# Minibinder design against a Sulfolobaceae YncE family protein

The target was a YncE family protein from Sulfolobaceae, possibly a single domain of it.

Target sequence: MPNTFIKEDEDPEYDIFVSTDNVVIYLDLRWKELEYNRVKINTDGNKIYITDSINNRIIKVISLPIRIDPLTLTYKHKNGIFILQGNKLN

Starting binder sequence: GIKITVKIEIGKDENGRKKARLNIYLTDEDDPDDERYYIVNMSENPKRKKPRPMDEFVERSLELLPDDVDEDEARKILREAFDEAMKKLKQ

Structure prediction before any mutation:
């Protein structure tokens, strides 16, 4: 498994918003100062894994309060804020 | 009308970062079987130099809610819940 230890000052802020049909996550990567096309985001439906695609290190693991359909995970970014979205299961 | 209730739970994520879960319940007083439920999680950054911008967080939370909710009432309740959550995160 990749190293999941994240230093406190490298630990990005995030907020999770659960609506009737979907989950939206705002992830603040402004403090990382990295090219955003290096950010790789995957999910198993219970957790979101954010990794740096160049060195394959974990940037953050976010545990979801409800399960999502992994195939519906999408994301975009603006000004260092990543907005992730996935549909709730059922 | 629509009654808005917020319940706050404090916890930690997998990295030990404190977080607050705001459980938002909407109950239609004219249809008590119709309860709608929303969740907002907010994390704490102990290195934050300035307080979190309450207005931005409140507006994002307000966007979750359906159109039949009184926007001014919801904003007031959410602002109060955010303030309480931040106090609990600091305990």

All structures and effects described here were predicted, and none came from binding measurements.

## Round 1: asparagine 41 to glutamine

The asparagine 41 to glutamine variant was predicted to bind better than the starting binder. In the binder's third strand, both residues made a backbone hydrogen bond with target Ile16 and packed against it, so the contacts did not explain the gain. The variant became the parent, the best design so far and the basis for further mutations.

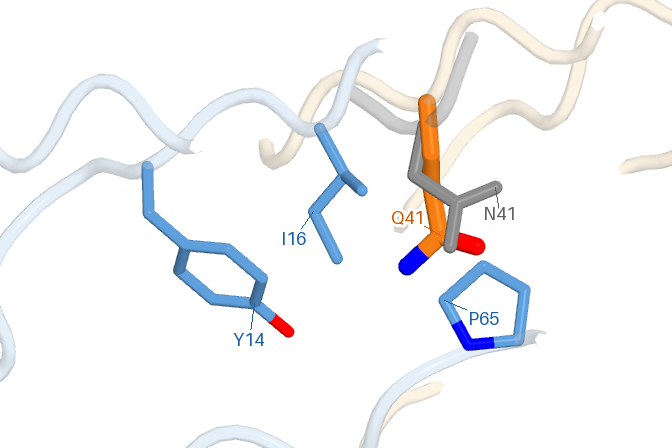
Asparagine 41 to glutamine near target Tyr14, Ile16 and Pro65, with the old side chain gray, the new one orange and target residues blue. Dashes in these pictures mark polar contacts in a single prediction; some don't hold up in repeat predictions, and the text doesn't count them.

## Round 2: asparagine 45 to serine, arginine 60 to glutamate

With both mutations applied, predicted binding fell sharply. In the parent, loop residue Asn45 lay against target Glu13, and Arg60 in the first helix rested on target Phe17 and Tyr26. The variant could not be placed reliably on the target, leaving its contacts unknown, and was dropped.

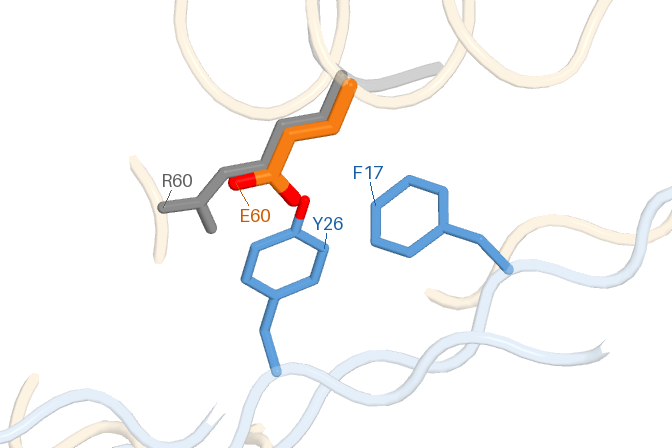
Arginine 60 to glutamate, overlaid on the parent's pose, with target Phe17 and Tyr26.

## Round 3: glutamate 14 to methionine, asparagine 15 to histidine, arginine 60 to histidine

Carrying these mutations, the binder was expected to bind far less readily, and it was set aside. The parent's loop residue Glu14 had bonded to target Lys47 and Ser63, and its Asn15 to target Lys60. Again no dependable pose emerged. Both this round and the last removed binder Arg60, suggesting that its long, cationic side chain suited the target's aromatic rings, though it was never changed alone.

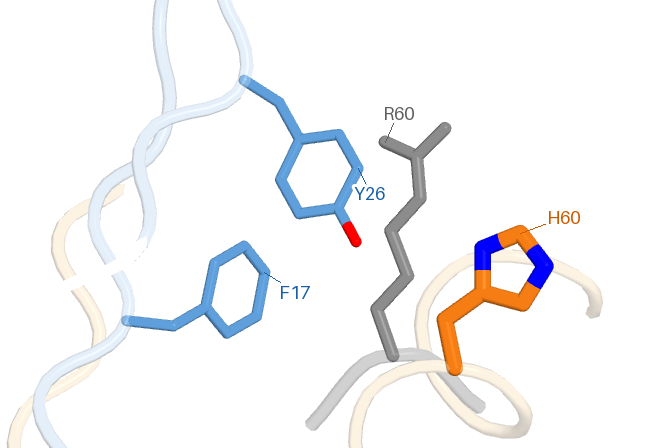
Arginine 60 to histidine, overlaid on the parent's pose, with target Phe17 and Tyr26.

## Round 4: aspartate 34 to lysine, glutamine 41 to isoleucine

This double variant was predicted to bind far better and became the parent. Binder position 34 made no lasting contact in either form. Ile41 kept the backbone bond and packing with target Ile16 and also reached Pro65. A branched, nonpolar residue favors strands and plausibly suited this hydrophobic patch, although the mutations were not separated. Elsewhere, binder Asn45 gained hydrogen bonds to the backbone of target Glu8 and Asp11, while binder Arg48 lost its salt bridge to target Glu13.

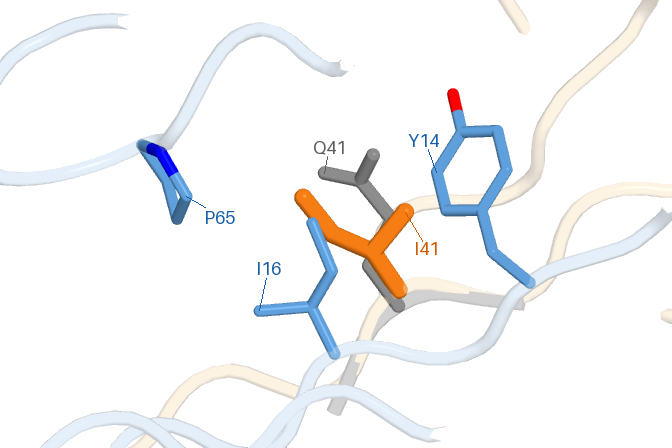
Glutamine 41 to isoleucine, with target Tyr14, Ile16 and Pro65.

## Round 5: tyrosine 38 to aspartate, phenylalanine 57 to leucine

When both were introduced, modelled binding dropped steeply, so the parent stayed. In the third strand, Tyr38 had only grazed target Val18, Ser19 and Thr20, whereas Asp38 made a backbone bond with Val18. In the first helix, Leu57 kept the phenylalanine's contact with target Asp15 but lost Phe17. Either aromatic ring could have mattered.

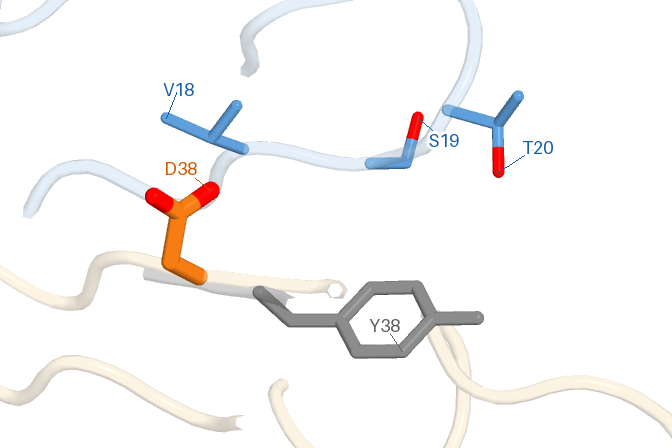
Tyrosine 38 to aspartate, with target Val18, Ser19 and Thr20.

## Round 6: phenylalanine 57 to glutamine

With phenylalanine 57 changed to glutamine, the binder was expected to bind as before, and the parent was retained. Gln57 also lost target Phe17, but packed on Asp15 and hydrogen bonded to it, perhaps in compensation. Losing this ring was therefore not necessarily costly, which cast some suspicion on Asp38 in the previous round.

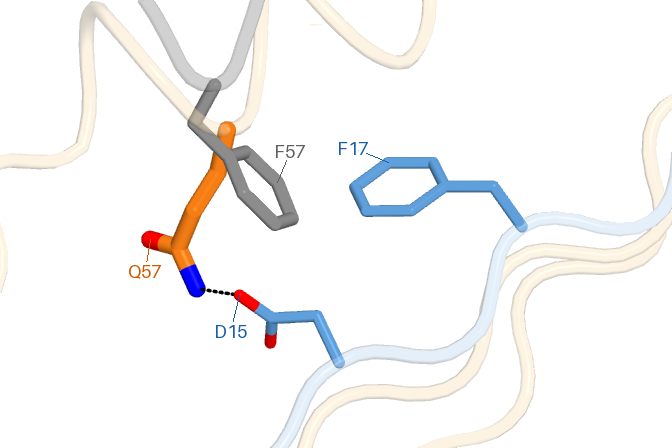
Phenylalanine 57 to glutamine, with target Asp15 and Phe17.

## Round 7: aspartate 13 to glutamate, glutamate 44 to tyrosine, serine 61 to alanine

The triple variant was predicted to bind better and was carried forward. In the first strand, binder Glu13 kept the aspartate's hydrogen bond and packing with target Tyr14 and its salt bridge to Lys60. Tyr44 removed a loop charge that had sat unfavorably near target Glu13. In the first helix, Ala61 packed on target Phe17, which the serine had only brushed.

Binder Arg48 and Glu56 also gained salt bridges to target Glu13 and Arg30, respectively, and binder Asn15 switched from target Lys60 to Asp11. Less repulsion and closer nonpolar packing may both have helped.

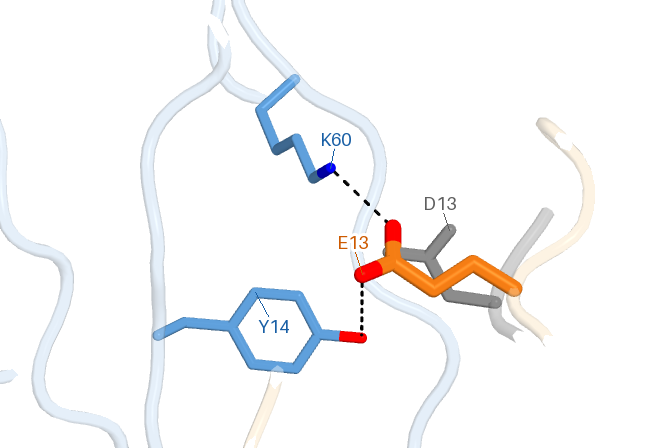
Aspartate 13 to glutamate, with target Tyr14 and Lys60.

## Round 8: glutamate 63 to aspartate

On changing glutamate 63 to aspartate, predicted binding stayed flat. This first-helix residue had been marginally in touch with target Tyr26, and the shorter acid made no lasting contact, so little was apparently at stake. The parent remained.

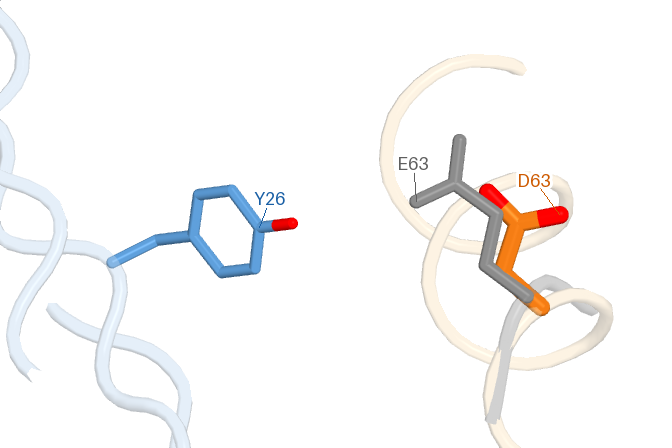
Glutamate 63 to aspartate, with target Tyr26.

## Round 9: tyrosine 38 to glutamine, lysine 47 to arginine

With this pair, the binder was expected to bind less readily, and neither mutation was kept. Tyr38 had packed on target Ser19 in this parent, while Gln38 only skimmed Val18. In the binder's loop, Lys47 had lain against target Glu8 and Asp9, but Arg47 retained only Asp9. This second setback on replacing Tyr38 hinted that its ring was useful.

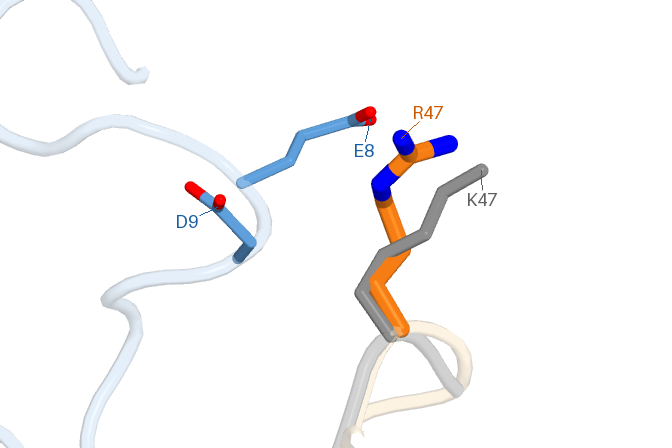
Lysine 47 to arginine, with target Glu8 and Asp9.

## Round 10: lysine 12 to arginine, aspartate 33 to serine, aspartate 72 to glutamate

This variant was predicted to bind about as well as the parent, which stayed. The positions lay in the binder's first strand, a loop and the second helix, and none engaged the target consistently before or after.

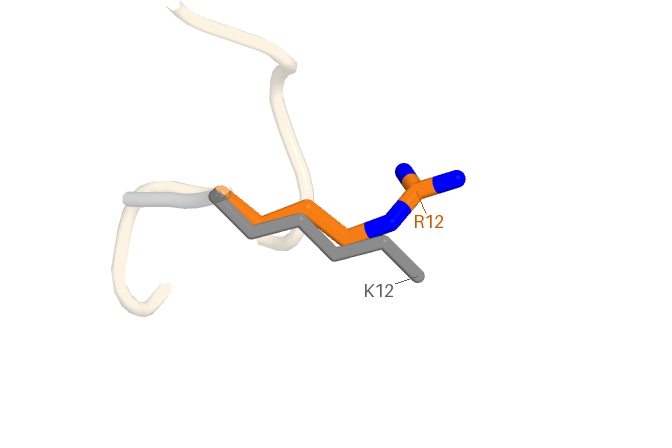
Lysine 12 to arginine, with no target residue close enough to draw.

## Round 11: valine 40 to leucine, asparagine 45 to arginine, alanine 61 to valine

Once these were applied, modelled binding went down, and the variant was discarded. Third-strand Leu40 and first-helix Val61 still packed on target Phe17, but binder Phe57 no longer did, suggesting crowding by the larger side chains. Arg45 still lay against target Glu13, but traded the asparagine's hydrogen bonds with Asp11 and Glu13 for one to the Asp9 backbone. Either effect could have contributed.

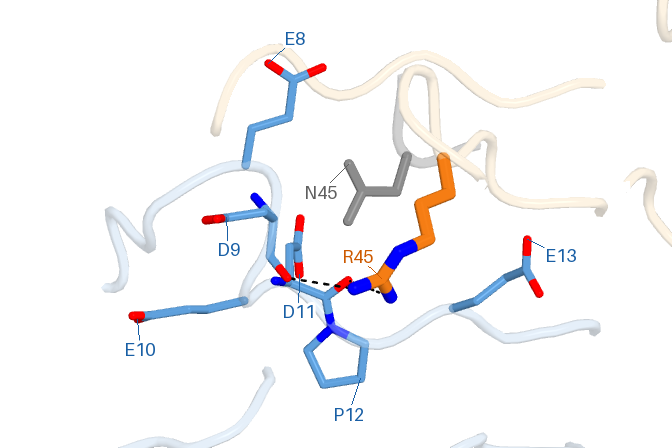
Asparagine 45 to arginine, with target residues Glu8 through Glu13.

## Round 12: glutamate 14 to tyrosine, tyrosine 44 to arginine, lysine 47 to arginine

With these loop mutations, the binder was expected to bind much as before, so the parent stood. Binder Tyr14 exchanged the salt bridge to target Lys47 for packing on target Val61 and a hydrogen bond to its backbone. Arg44, replacing a tyrosine that scarcely met target Glu13, packed on that residue and paired with Asp15. Arg47 added a salt bridge to target Glu8.

Losses may have offset these gains, including binder Arg48's bridge to target Glu13 and a hydrogen bond from binder Ser43 to the target Tyr14 backbone.

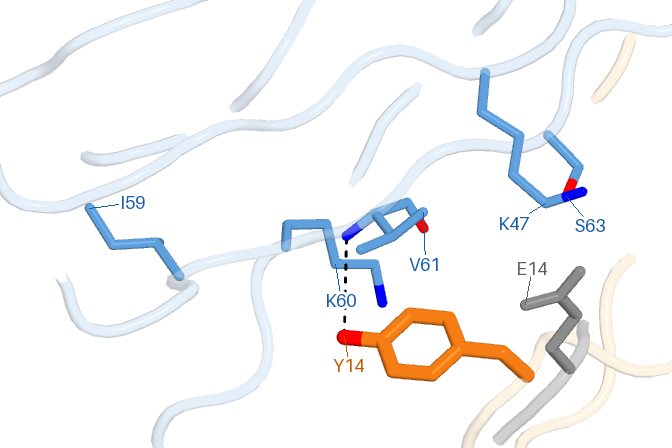
Glutamate 14 to tyrosine, with target Lys47, Ile59, Lys60, Val61 and Ser63.

## Round 13: lysine 19 to valine

The lysine 19 to valine variant was predicted to bind about equally well and was not adopted. From the binder's second strand, both side chains only grazed target Tyr14, probably too lightly for their chemistry to matter.

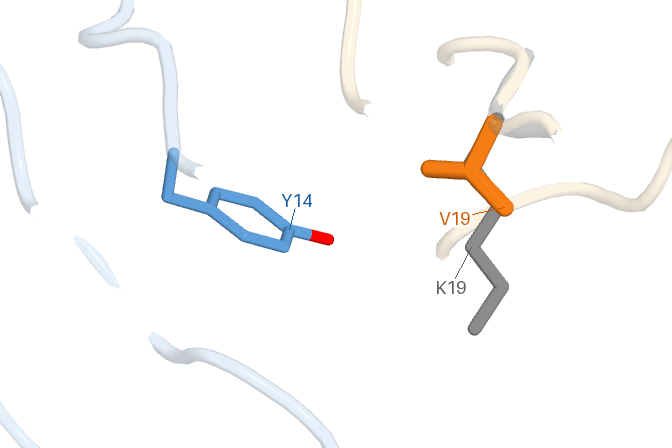
Lysine 19 to valine, with target Tyr14.

## Round 14: arginine 17 to lysine, serine 43 to leucine

When both were made, predicted binding fell heavily, and the parent was kept. In the second strand, Lys17 preserved the salt bridge to target Asp11 but lost the arginine's packing and hydrogen bond to its backbone. In the third strand, Ser43 had packed on target Tyr14 and bonded to its backbone, whereas Leu43 packed on Asp15 instead.

The pose shifted, with binder Val40 now pairing with target Val18, and the salt bridges to target Lys47 and Lys60 broke. Bulky leucine may have upset the strand alignment, but the lysine could have shared responsibility.

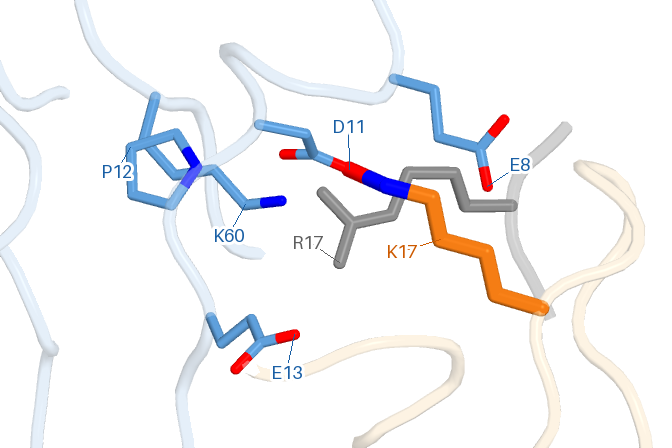
Arginine 17 to lysine, with target Glu8, Asp11, Pro12, Glu13 and Lys60.

## Round 15: lysine 47 to glutamate

With lysine 47 changed to glutamate, the binder was expected to bind as before, leaving the parent in place. Glu47 still lay against target Glu8 and Asp9, despite putting like charges together. This tolerance suggested that Gln38, more than Arg47, lay behind the decline in round 9.

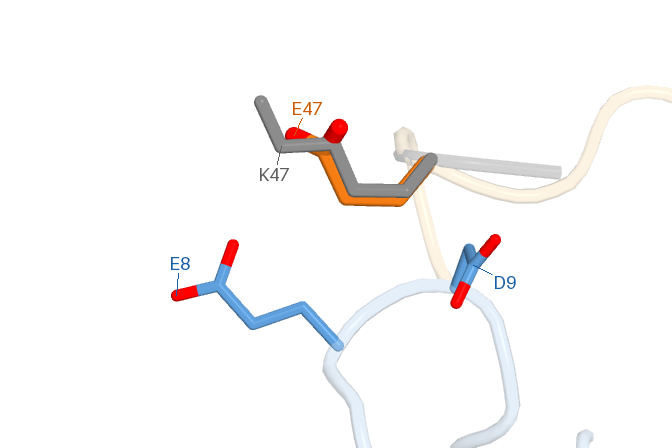
Lysine 47 to glutamate, with target Glu8 and Asp9.

## Round 16: glutamate 14 to isoleucine

The glutamate 14 to isoleucine variant was predicted to bind comparably and was not kept. Ile14 gave up the salt bridge to target Lys47 and packed on target Lys47 and Val61. As with tyrosine here, nonpolar contact seemed able to replace the charge pair.

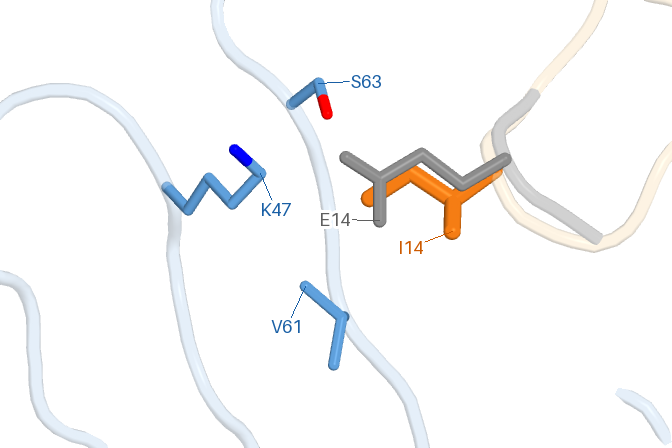
Glutamate 14 to isoleucine, with target Lys47, Val61 and Ser63.

## Round 17: asparagine 15 to histidine

On changing asparagine 15 to histidine, modelled binding held level, and the parent stayed. The asparagine's hydrogen bond to target Asp11 gave way to faint contact with Asp11 and Lys60. That bond appeared dispensable, further implicating the loss of binder Arg60 in round 3.

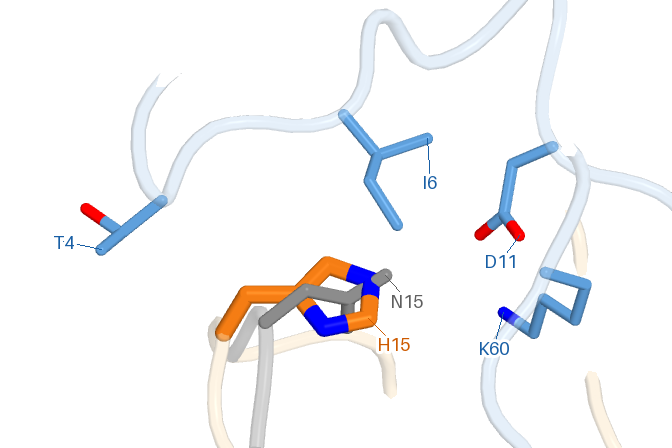
Asparagine 15 to histidine, with target Thr4, Ile6, Asp11 and Lys60.

## Round 18: lysine 50 to leucine

With lysine 50 changed to leucine, the binder was expected to bind as readily as the parent, which was retained. The loop lysine had just brushed target Trp31, while leucine packed on Arg30. Binder Arg52 gained a salt bridge to target Glu13, but binder Glu56 lost its bridge to Arg30 and Tyr38 its packing on Ser19, possibly an even trade.

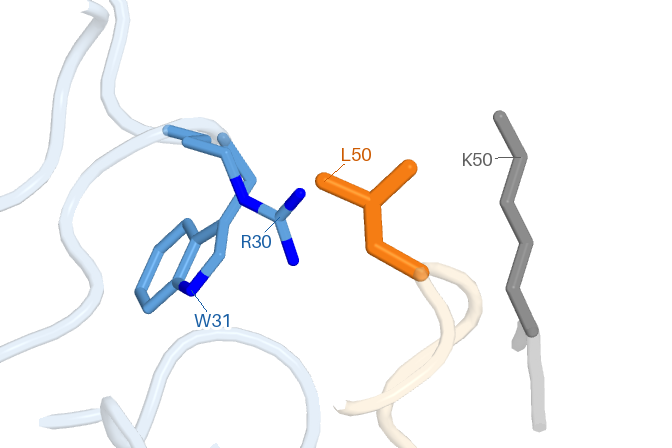
Lysine 50 to leucine, with target Arg30 and Trp31.

## The final design

The best design came from round 7 and carried Glu13, Lys34, Ile41, Tyr44 and Ala61. It was predicted to bind far better than the starting binder, with a confidently modelled interface.

Final binder sequence: GIKITVKIEIGKEENGRKKARLNIYLTDEDDPDKERYYIVIMSYNPKRKKPRPMDEFVERALELLPDDVDEDEARKILREAFDEAMKKLKQ

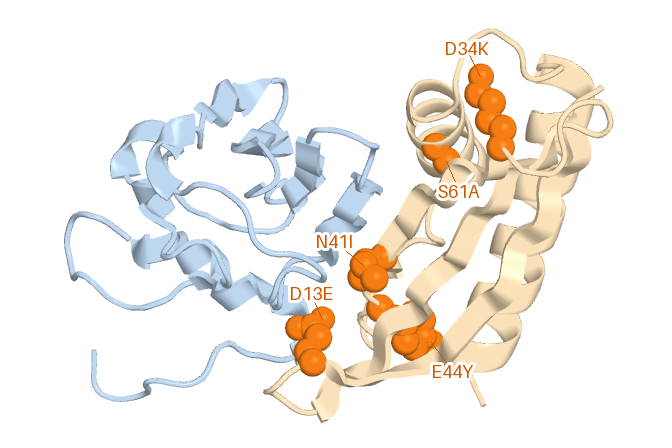
The final complex, with the target pale blue, the binder pale orange and side chains that differ from the start as orange spheres.

## What the target wanted from a binder

The predictions favored a strand pairing binder Ile39, Ile41 and Ser43 with target Val18, Ile16 and Tyr14, with branched hydrophobic side chains at 39 and 41 and a small polar one at 43. Around target Phe17, they favored compact Val40 and Ala61 alongside Phe57, Leu64 and Arg60, although glutamine could stand in at 57.

At the edges of the best model, binder Arg17, Arg48 and Arg52 met target acids, Glu13 and Glu56 paired with target Lys60 and Arg30, and Asn45 bonded to the target backbone. Binder positions 14, 15, 19, 47, 50 and 63 tolerated substitution.

The predictions argued against replacing binder Arg60, Tyr38, Asn45 or Arg17, enlarging positions 40, 43 or 61, and perhaps placing an acid at 44. Each of these cautions rested on combined mutations and remained an inference.